The target is a KTSC domain-containing protein from Sphingobacterium.

Target sequence: MDFNRKFQHNVDGRTITFDVTYDPKTHFFTVLESGQQERYHLKFDMNTRIWRTEDGPKPQIAVEELATLVQKSFGHFM

Starting antibody Fv, with VH and VL each numbered sequentially: VH: QVQLVQSGAEVKKPGSSVKVSCKASGGTITFVMFHWVRQAPGQGLEWIGRINYEDGITNYNQKFKGRATITADKSTSTAYMELSSLRSEDTAVYYCAREDPLFFSGMAYWGQGTLVTVSS VL: QIQLTQSPSSLSASVGDRVTITCSASSSSRRLYWYQQKPGKAPKAWIYSASNLYSGVPSRFSGSGSGTDYTLTISSLQPEDFATYYCQQFYDLLYTFGGGTKVEIK

Structure prediction before any mutation:
Amino acid sequence: MDFNRKFQHNVDGRTITFDVTYDPKTHFFTVLESGQQERYHLKFDMNTRIWRTEDGPKPQIAVEELATLVQKSFGHFM
Amino acid sequence: QVQLVQSGAEVKKPGSSVKVSCKASGGTITFVMFHWVRQAPGQGLEWIGRINYEDGITNYNQKFKGRATITADKSTSTAYMELSSLRSEDTAVYYCAREDPLFFSGMAYWGQGTLVTVSS
Amino acid sequence: QIQLTQSPSSLSASVGDRVTITCSASSSSRRLYWYQQKPGKAPKAWIYSASNLYSGVPSRFSGSGSGTDYTLTISSLQPEDFATYYCQQFYDLLYTFGGGTKVEIK
Repeated sequence: MDFNRKFQHNVDGRTITFDVTYDPKTHFFTVLESGQQERYHLKFDMNTRIWRTEDGPKPQIAVEELATLVQKSFGHFM
Repeated sequence: QVQLVQSGAEVKKPGSSVKVSCKASGGTITFVMFHWVRQAPGQGLEWIGRINYEDGITNYNQKFKGRATITADKSTSTAYMELSSLRSEDTAVYYCAREDPLFFSGMAYWGQGTLVTVSS
Repeated sequence: QIQLTQSPSSLSASVGDRVTITCSASSSSRRLYWYQQKPGKAPKAWIYSASNLYSGVPSRFSGSGSGTDYTLTISSLQPEDFATYYCQQFYDLLYTFGGGTKVEIK
């Protein structure tokens, strides 16, 4: 199973590439945006069902929009 | 490839308790959230509760609070549901289900069901 | 507690018909799911987050809605689609099922 995805999204007239790696044990996504030097984590809290980012720079798009794009790029596993 | 296998059918008397098990296997994503859902003969689906087996946090349908107890064993990937003070109205097929934590996908995987019959 | 009202409770239809099932929620949450269940079988996950098909679900199925009103539509009913369909909503840490809609052969 491939746990890495790359996708592009237009943000304020610029195309940004998102390089995303999923860890199936922690359920974190590690994200690197084109033009940034540091990664951040995108995490889903299963109890509250809220997405948030931590441990790095802020995403250039809203967290809920990022989560939607990530979900679409990974599809449904199986 | 993901499988949920439940314990076998039970026949119980009113006032007793039943404990149903649900063992998860297969797949590459760890199992985190288990649900219990029941269906009385000819009736719809009724959510009993759920457990996050990583941290043991449970939530229950208010209807079953005080009678239902949901537990899990991480080492065997098994969830349990115990229902006490059984009545004839508790006769139903009891399903376990697992969420897919990656996709907001609801109850993506279901066990085969366990028939619990409560009769005098 | 959240209430989900499905309509109709049952319907009869012919192969090839367009079928629409509704689910009305007492809360405004797009965390709404659909399940298909055939007699004697466990439910199957069918539609998630109101409008997204699970893998393997035929493209003749669609989901829509927002706020409190949601629909499941089958564009051209097939023999294998005769089943009971349940909506389910997640709201305020609770999971609630609708009463179901049974789709039968006319």

All structures and binding outcomes described here come from a structure prediction model and have not been measured.

## Round 1: VH position 52

VH Asn52His is disfavored by the calculation. The substitution replaces a small amide in CDR-H2 with a bulkier imidazole ring. The model places neither this variant nor the starting design reliably on the target, so contacts cannot explain the result. The starting design remains the template, the best design so far and the basis for the next variant.

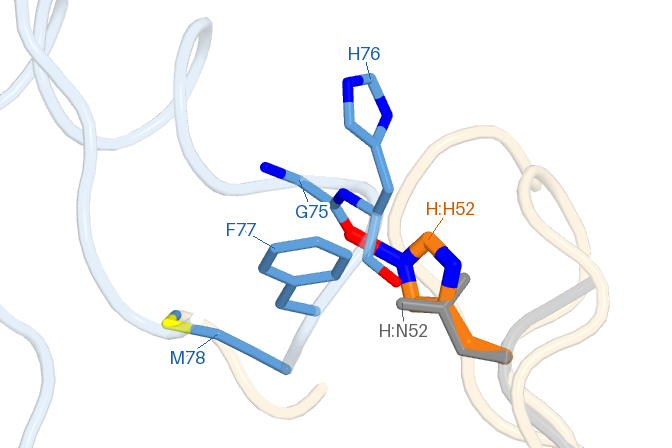
VH Asn52His near target Gly75, His76, Phe77 and Met78, with the template overlaid on the variant's pose, the old side chain in gray, the new one in orange and target residues in blue. Here and below, any dashes link polar atoms that lie close in one sampled model; some don't hold up in repeat predictions, and the text doesn't count them.

## Round 2: VH positions 55 and 103

Predicted affinity falls with VH Asp55Tyr + VH Phe103Tyr. CDR-H2 exchanges a negative charge for a large aromatic group, while a ring in CDR-H3 gains a hydroxyl. No dependable pose emerges, and this round cannot apportion the loss between the two. Neither is kept.

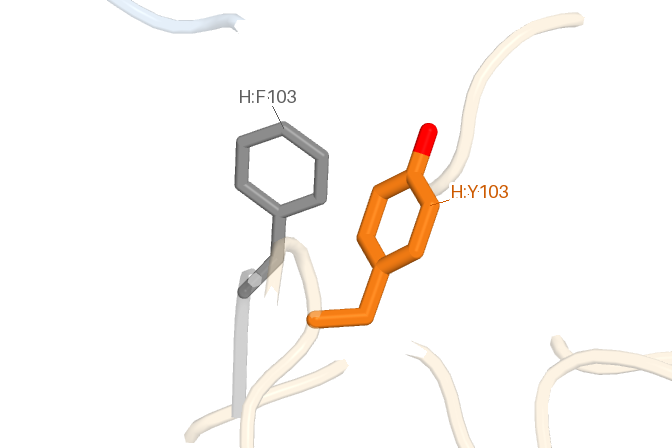
VH Phe103Tyr, with the template overlaid on the variant's pose and no target residue near enough to draw.

## Round 3: VL positions 54 and 95

VL Tyr54His + VL Tyr95Arg comes out behind in the prediction. A tyrosine in CDR-L2 becomes a smaller polar ring, and one in CDR-L3 becomes a flexible, positively charged side chain. The binding geometry is still uncertain and offers no explanation. The template stands.

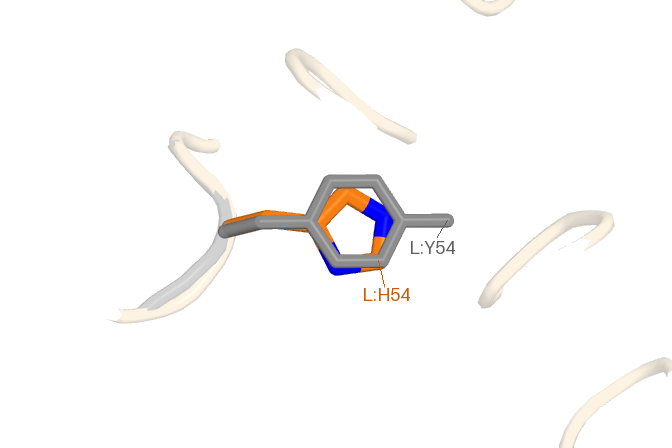
VL Tyr54His after superposing the template on the variant, with no target residue within drawing range.

## Round 4: VH position 55

With VH Asp55Tyr alone, predicted binding is reduced. This isolates half of round 2 and shows that the CDR-H2 tyrosine is unfavorable without any change in CDR-H3. Lost charge or added bulk could be responsible, but there is no reliable pose to decide between them. Aspartate is retained.

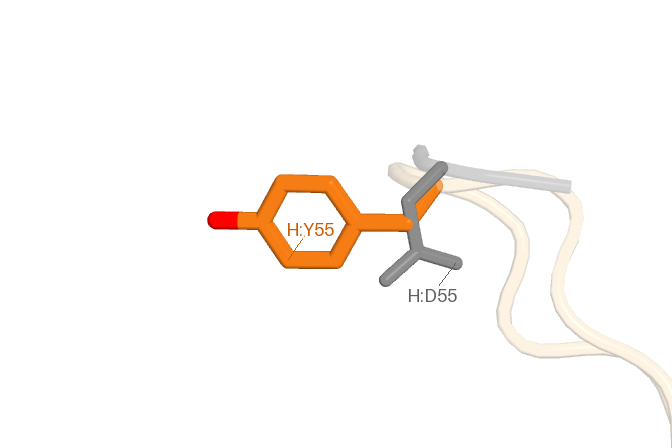
VH Asp55Tyr in an overlay of the template on the variant's pose, with no target residue close enough to appear.

## Round 5: VH position 101

The VH Pro101Ser variant is less likely to bind, by the model. Proline restricts the backbone and offers a nonpolar ring, and serine does neither, so CDR-H3 may lose shape or packing surface. This is an inference from chemistry alone, since the complex remains poorly defined. Proline stays.

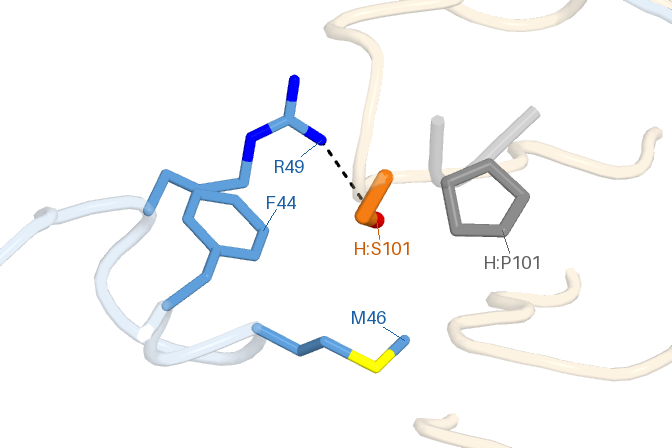
VH Pro101Ser with target Phe44, Met46 and Arg49, the template being superposed on the variant's pose.

## Round 6: VH position 102

VH Leu102Phe leaves predicted binding essentially unchanged. This CDR-H3 side chain stays hydrophobic while becoming larger and aromatic. Neither version yields a trustworthy pose in which to compare contacts, and the template keeps its leucine.

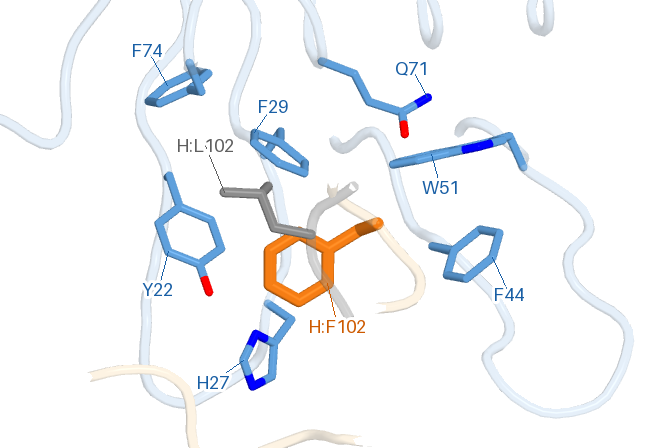
VH Leu102Phe among target Tyr22, His27, Phe29, Phe44, Trp51, Gln71 and Phe74.

## Round 7: VH positions 103 and 104

VH Phe103Tyr + VH Phe104Pro comes out about level with the template in the prediction. The pair adds a hydroxyl to one CDR-H3 ring and replaces its neighbor with proline. With the pose unresolved, two neutral substitutions cannot be told from two that cancel. Neither is carried forward.

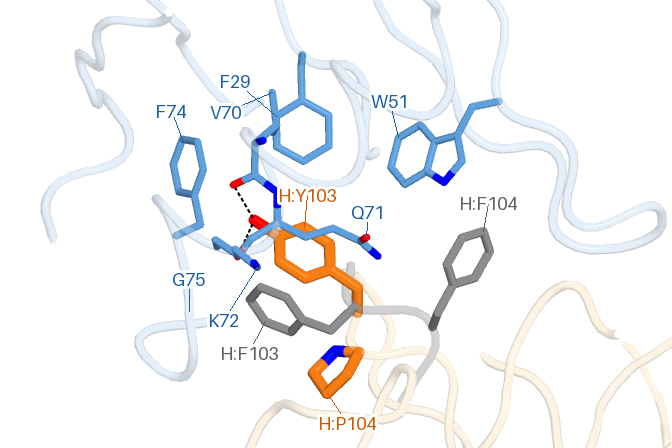
VH Phe103Tyr + VH Phe104Pro beside target Phe29, Trp51, Val70, Gln71, Lys72, Phe74 and Gly75.

## Round 8: VH position 55

The calculation disfavors VH Asp55Thr. Both a small and a large uncharged residue have now fared worse than aspartate at this CDR-H2 position, which suggests that the carboxylate matters more than size. No well-defined contacts are available to support the inference. The template is unchanged.

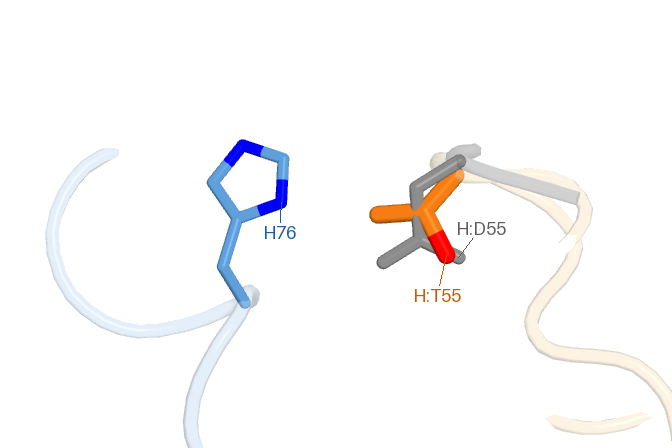
VH Asp55Thr near target His76, with the template laid over the variant's pose.

## Round 9: VH position 33 and VL position 54

For VH Met33Trp + VL Tyr54Gln, predicted affinity falls. A flexible CDR-H1 side chain becomes a bulky indole, and CDR-L2 trades a ring for an amide. The model again fails to settle the antibody on the target, leaving the cause open. Both substitutions are dropped.

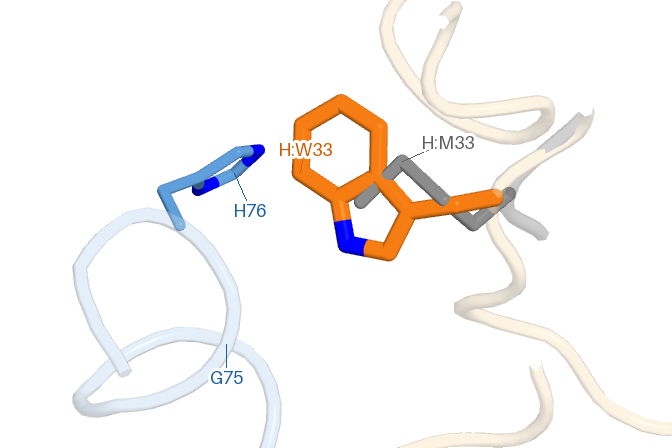
VH Met33Trp near target Gly75 and His76, with the template aligned to the variant's pose.

## Round 10: VH position 105

Predicted binding is greatly improved by VH Ser105Pro. The serine design had no reliable pose, whereas the variant adopts a defined one, with the new CDR-H3 proline resting against Gln71 in a target helix. Nearby, VH Leu102 lies among target Tyr22, Phe29, Phe44 and Trp51.

The proline's own contact seems modest for so large an effect. A plausible inference is that its ring also restrains CDR-H3 in a shape that presents the loop's hydrophobic residues to this aromatic surface. Placement appears to matter, since proline at VH position 104 brought no gain as part of the pair in round 7. The variant becomes the template.

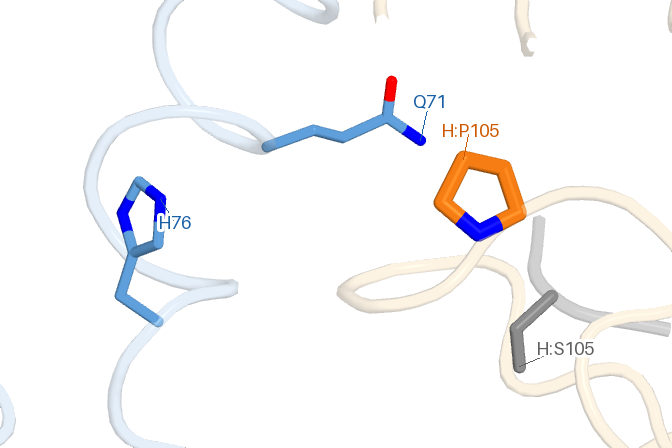
VH Ser105Pro with target Gln71 and His76.

## Round 11: VH position 102 and VL position 90

VH Leu102Phe + VL Phe90Tyr comes out far behind in the prediction. The local contacts do not explain this. VH Phe102 keeps the leucine's aromatic partners and adds target His27, while VL Tyr90 in CDR-L3 stays against target Arg49 and gains a hydrogen bond to the backbone of target Thr48.

The losses lie elsewhere: VH Phe31 parts from target Phe44, VH Glu54 from target Met46, and VH Phe103 from target Phe29. The larger side chains may shift the antibody enough to loosen the surrounding fit. Neither can be blamed individually, and the neutral result for VH Leu102Phe in round 6 came from a different template. The pair is discarded.

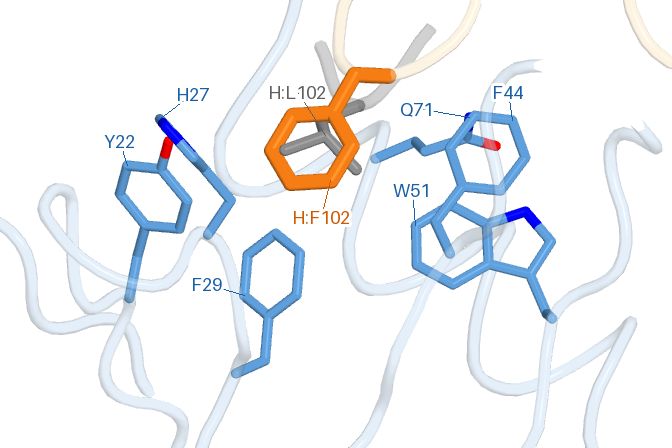
VH Leu102Phe surrounded by target Tyr22, His27, Phe29, Phe44, Trp51 and Gln71.

## Round 12: VH position 31 and VL position 33

Predicted affinity falls sharply with VH Phe31Leu + VL Tyr33Trp. In CDR-H1, VH Phe31 lies against target His27, Phe44 and Met46, whereas leucine meets only target Thr26 and His27. In CDR-L1, VL Tyr33 hydrogen-bonds to target Arg49, but tryptophan finds no lasting partner.

Packing is also lost between VH Glu54 and target Met46, VH Phe103 and target Phe29, and VH Pro105 and target Gln71. Leucine may be too short to span the hydrophobic patch, or the indole may crowd the interface, and the round does not separate these possibilities. The round 10 template is retained.

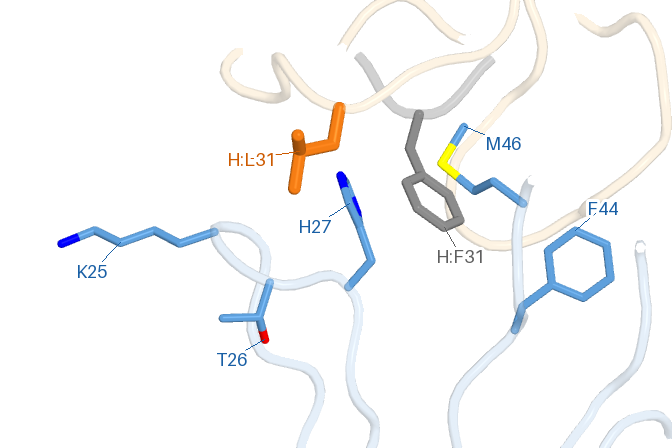
VH Phe31Leu beside target Lys25, Thr26, His27, Phe44 and Met46.

## Round 13: VH position 104 and VL position 95

VH Phe104Gln + VL Tyr95Phe is favored by the calculation. In CDR-H3, the phenylalanine's packing against target Gly75 and Met78 gives way to a hydrogen bond from glutamine to the Gly75 backbone. In CDR-L3, VL position 95 contacts target Arg49 with or without its hydroxyl. VL Ser55 also comes into contact with target His76.

An amide may suit the accessible backbone of this target loop better than a phenyl ring does, although the gain belongs to the pair. Both substitutions enter the template.

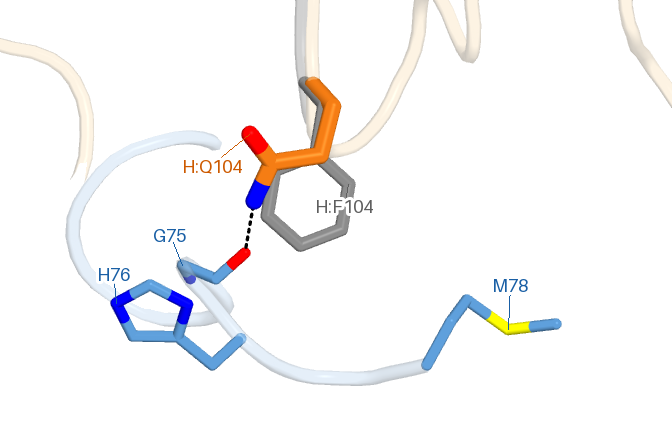
VH Phe104Gln with target Gly75, His76 and Met78.

## Round 14: VL positions 33 and 95

With VL Tyr33Ile + VL Phe95Ile, the design is more likely to bind, by the model. In the template, VL Tyr33 now only grazes target Arg49, and VL Phe95 rests against it. Neither isoleucine makes a persistent target contact. Elsewhere, VH Leu102 gains target His27, while VH Arg50 loses its hydrogen bond to target Asn47.

These contacts do not readily account for the improvement. Smaller side chains near target Arg49 may let the rest of the interface seat more comfortably. Both substitutions are carried forward.

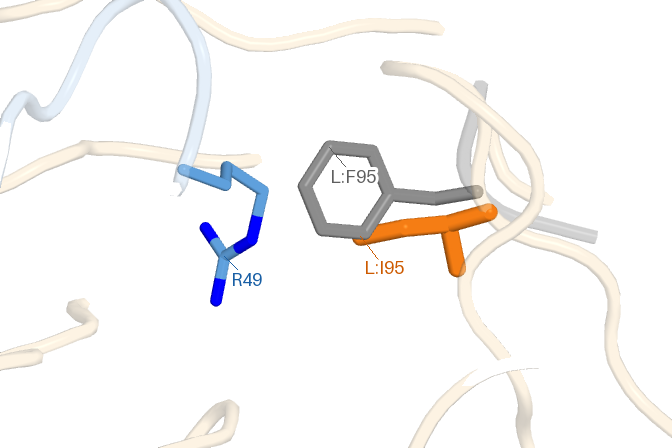
VL Phe95Ile and target Arg49.

## Round 15: VH position 101

VH Pro101Ala reduces predicted binding. Alanine preserves this CDR-H3 residue's contact with target Phe44 and its backbone hydrogen bond to target Gln71, but no longer reaches target Met46. VH Asn52 and VH Glu54 also lose that methionine, and VH Phe31 loses target Phe44.

New packing of VH Asn52 against target Asn47 and a hydrogen bond from the VH Leu102 backbone to target Gln71 evidently do not compensate. Since serine was also disfavored here, the proline ring probably supplies both nonpolar surface and loop restraint. The substitution is not adopted.

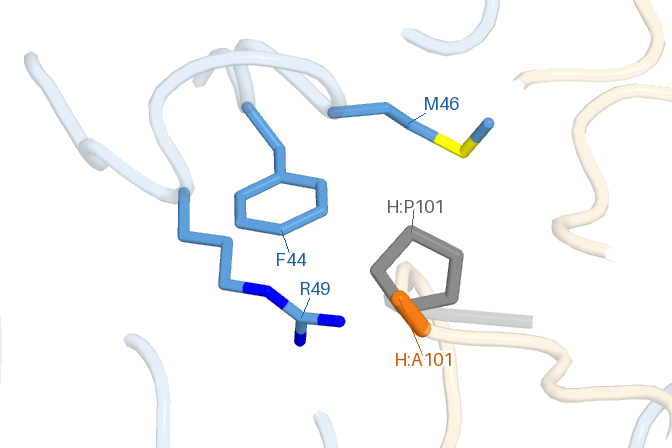
VH Pro101Ala near target Phe44, Met46 and Arg49.

## The resulting design and the target's preferences

The best design overall is that of round 14, which differs from the start by VH Phe104Gln + VH Ser105Pro + VL Tyr33Ile + VL Tyr95Ile. It comes out far ahead of the start in the prediction, with a confidently modelled interface.

Final sequence: VH: QVQLVQSGAEVKKPGSSVKVSCKASGGTITFVMFHWVRQAPGQGLEWIGRINYEDGITNYNQKFKGRATITADKSTSTAYMELSSLRSEDTAVYYCAREDPLFQPGMAYWGQGTLVTVSS VL: QIQLTQSPSSLSASVGDRVTITCSASSSSRRLIWYQQKPGKAPKAWIYSASNLYSGVPSRFSGSGSGTDYTLTISSLQPEDFATYYCQQFYDLLITFGGGTKVEIK

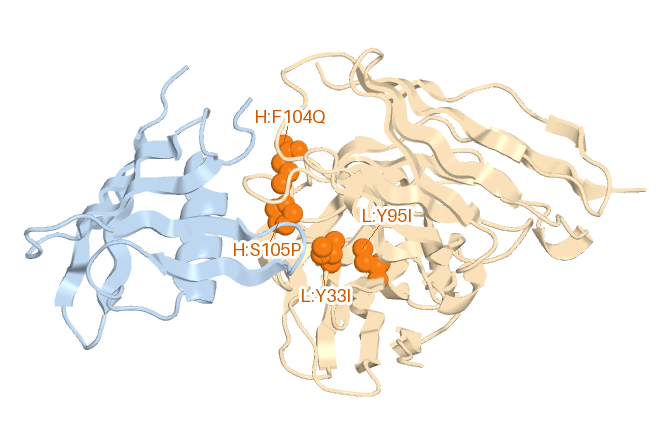
The whole final complex, with the target in pale blue, the binder in pale orange and side chains that differ from the start as orange spheres.

The predictions favor a restrained CDR-H3 that brings nonpolar side chains to the target's aromatic face. Proline has the most direct support, at VH position 105 against target Gln71 and at VH position 101 against target Phe44 and Met46. Between them, VH Leu102 fits among target Tyr22, His27, Phe29, Phe44 and Trp51, and VH Phe103 extends the packing to target Phe74 and Phe77. The aromatic VH Phe31 and flexible VH Met33 help cover target Met46.

Around this core, the favored design offers complementary polar groups. VH Asn52 and VH Asp55 hydrogen-bond to target Asn47, while VH Gln104, which met target Gly75 when introduced, now joins VL Ser55 in bonding to target His76. Salt bridges link VH Glu99 to target Arg49 and VL Arg31 to target Glu64, though neither position was varied. VL Phe90 and VL Leu93 lie against target Arg49, and isoleucines at VL positions 33 and 95 are jointly preferred to the rings they replace.

The predictions argue against removing VH Pro101 and, on the weaker evidence of the starting template, against replacing VH Asn52 or VH Asp55. They strongly disfavor the pairs VH Leu102Phe + VL Phe90Tyr and VH Phe31Leu + VL Tyr33Trp. Every disfavored variant with a defined pose loses packing around target Phe44 and Met46, so the model appears to favor preserving that fit over adding contacts elsewhere.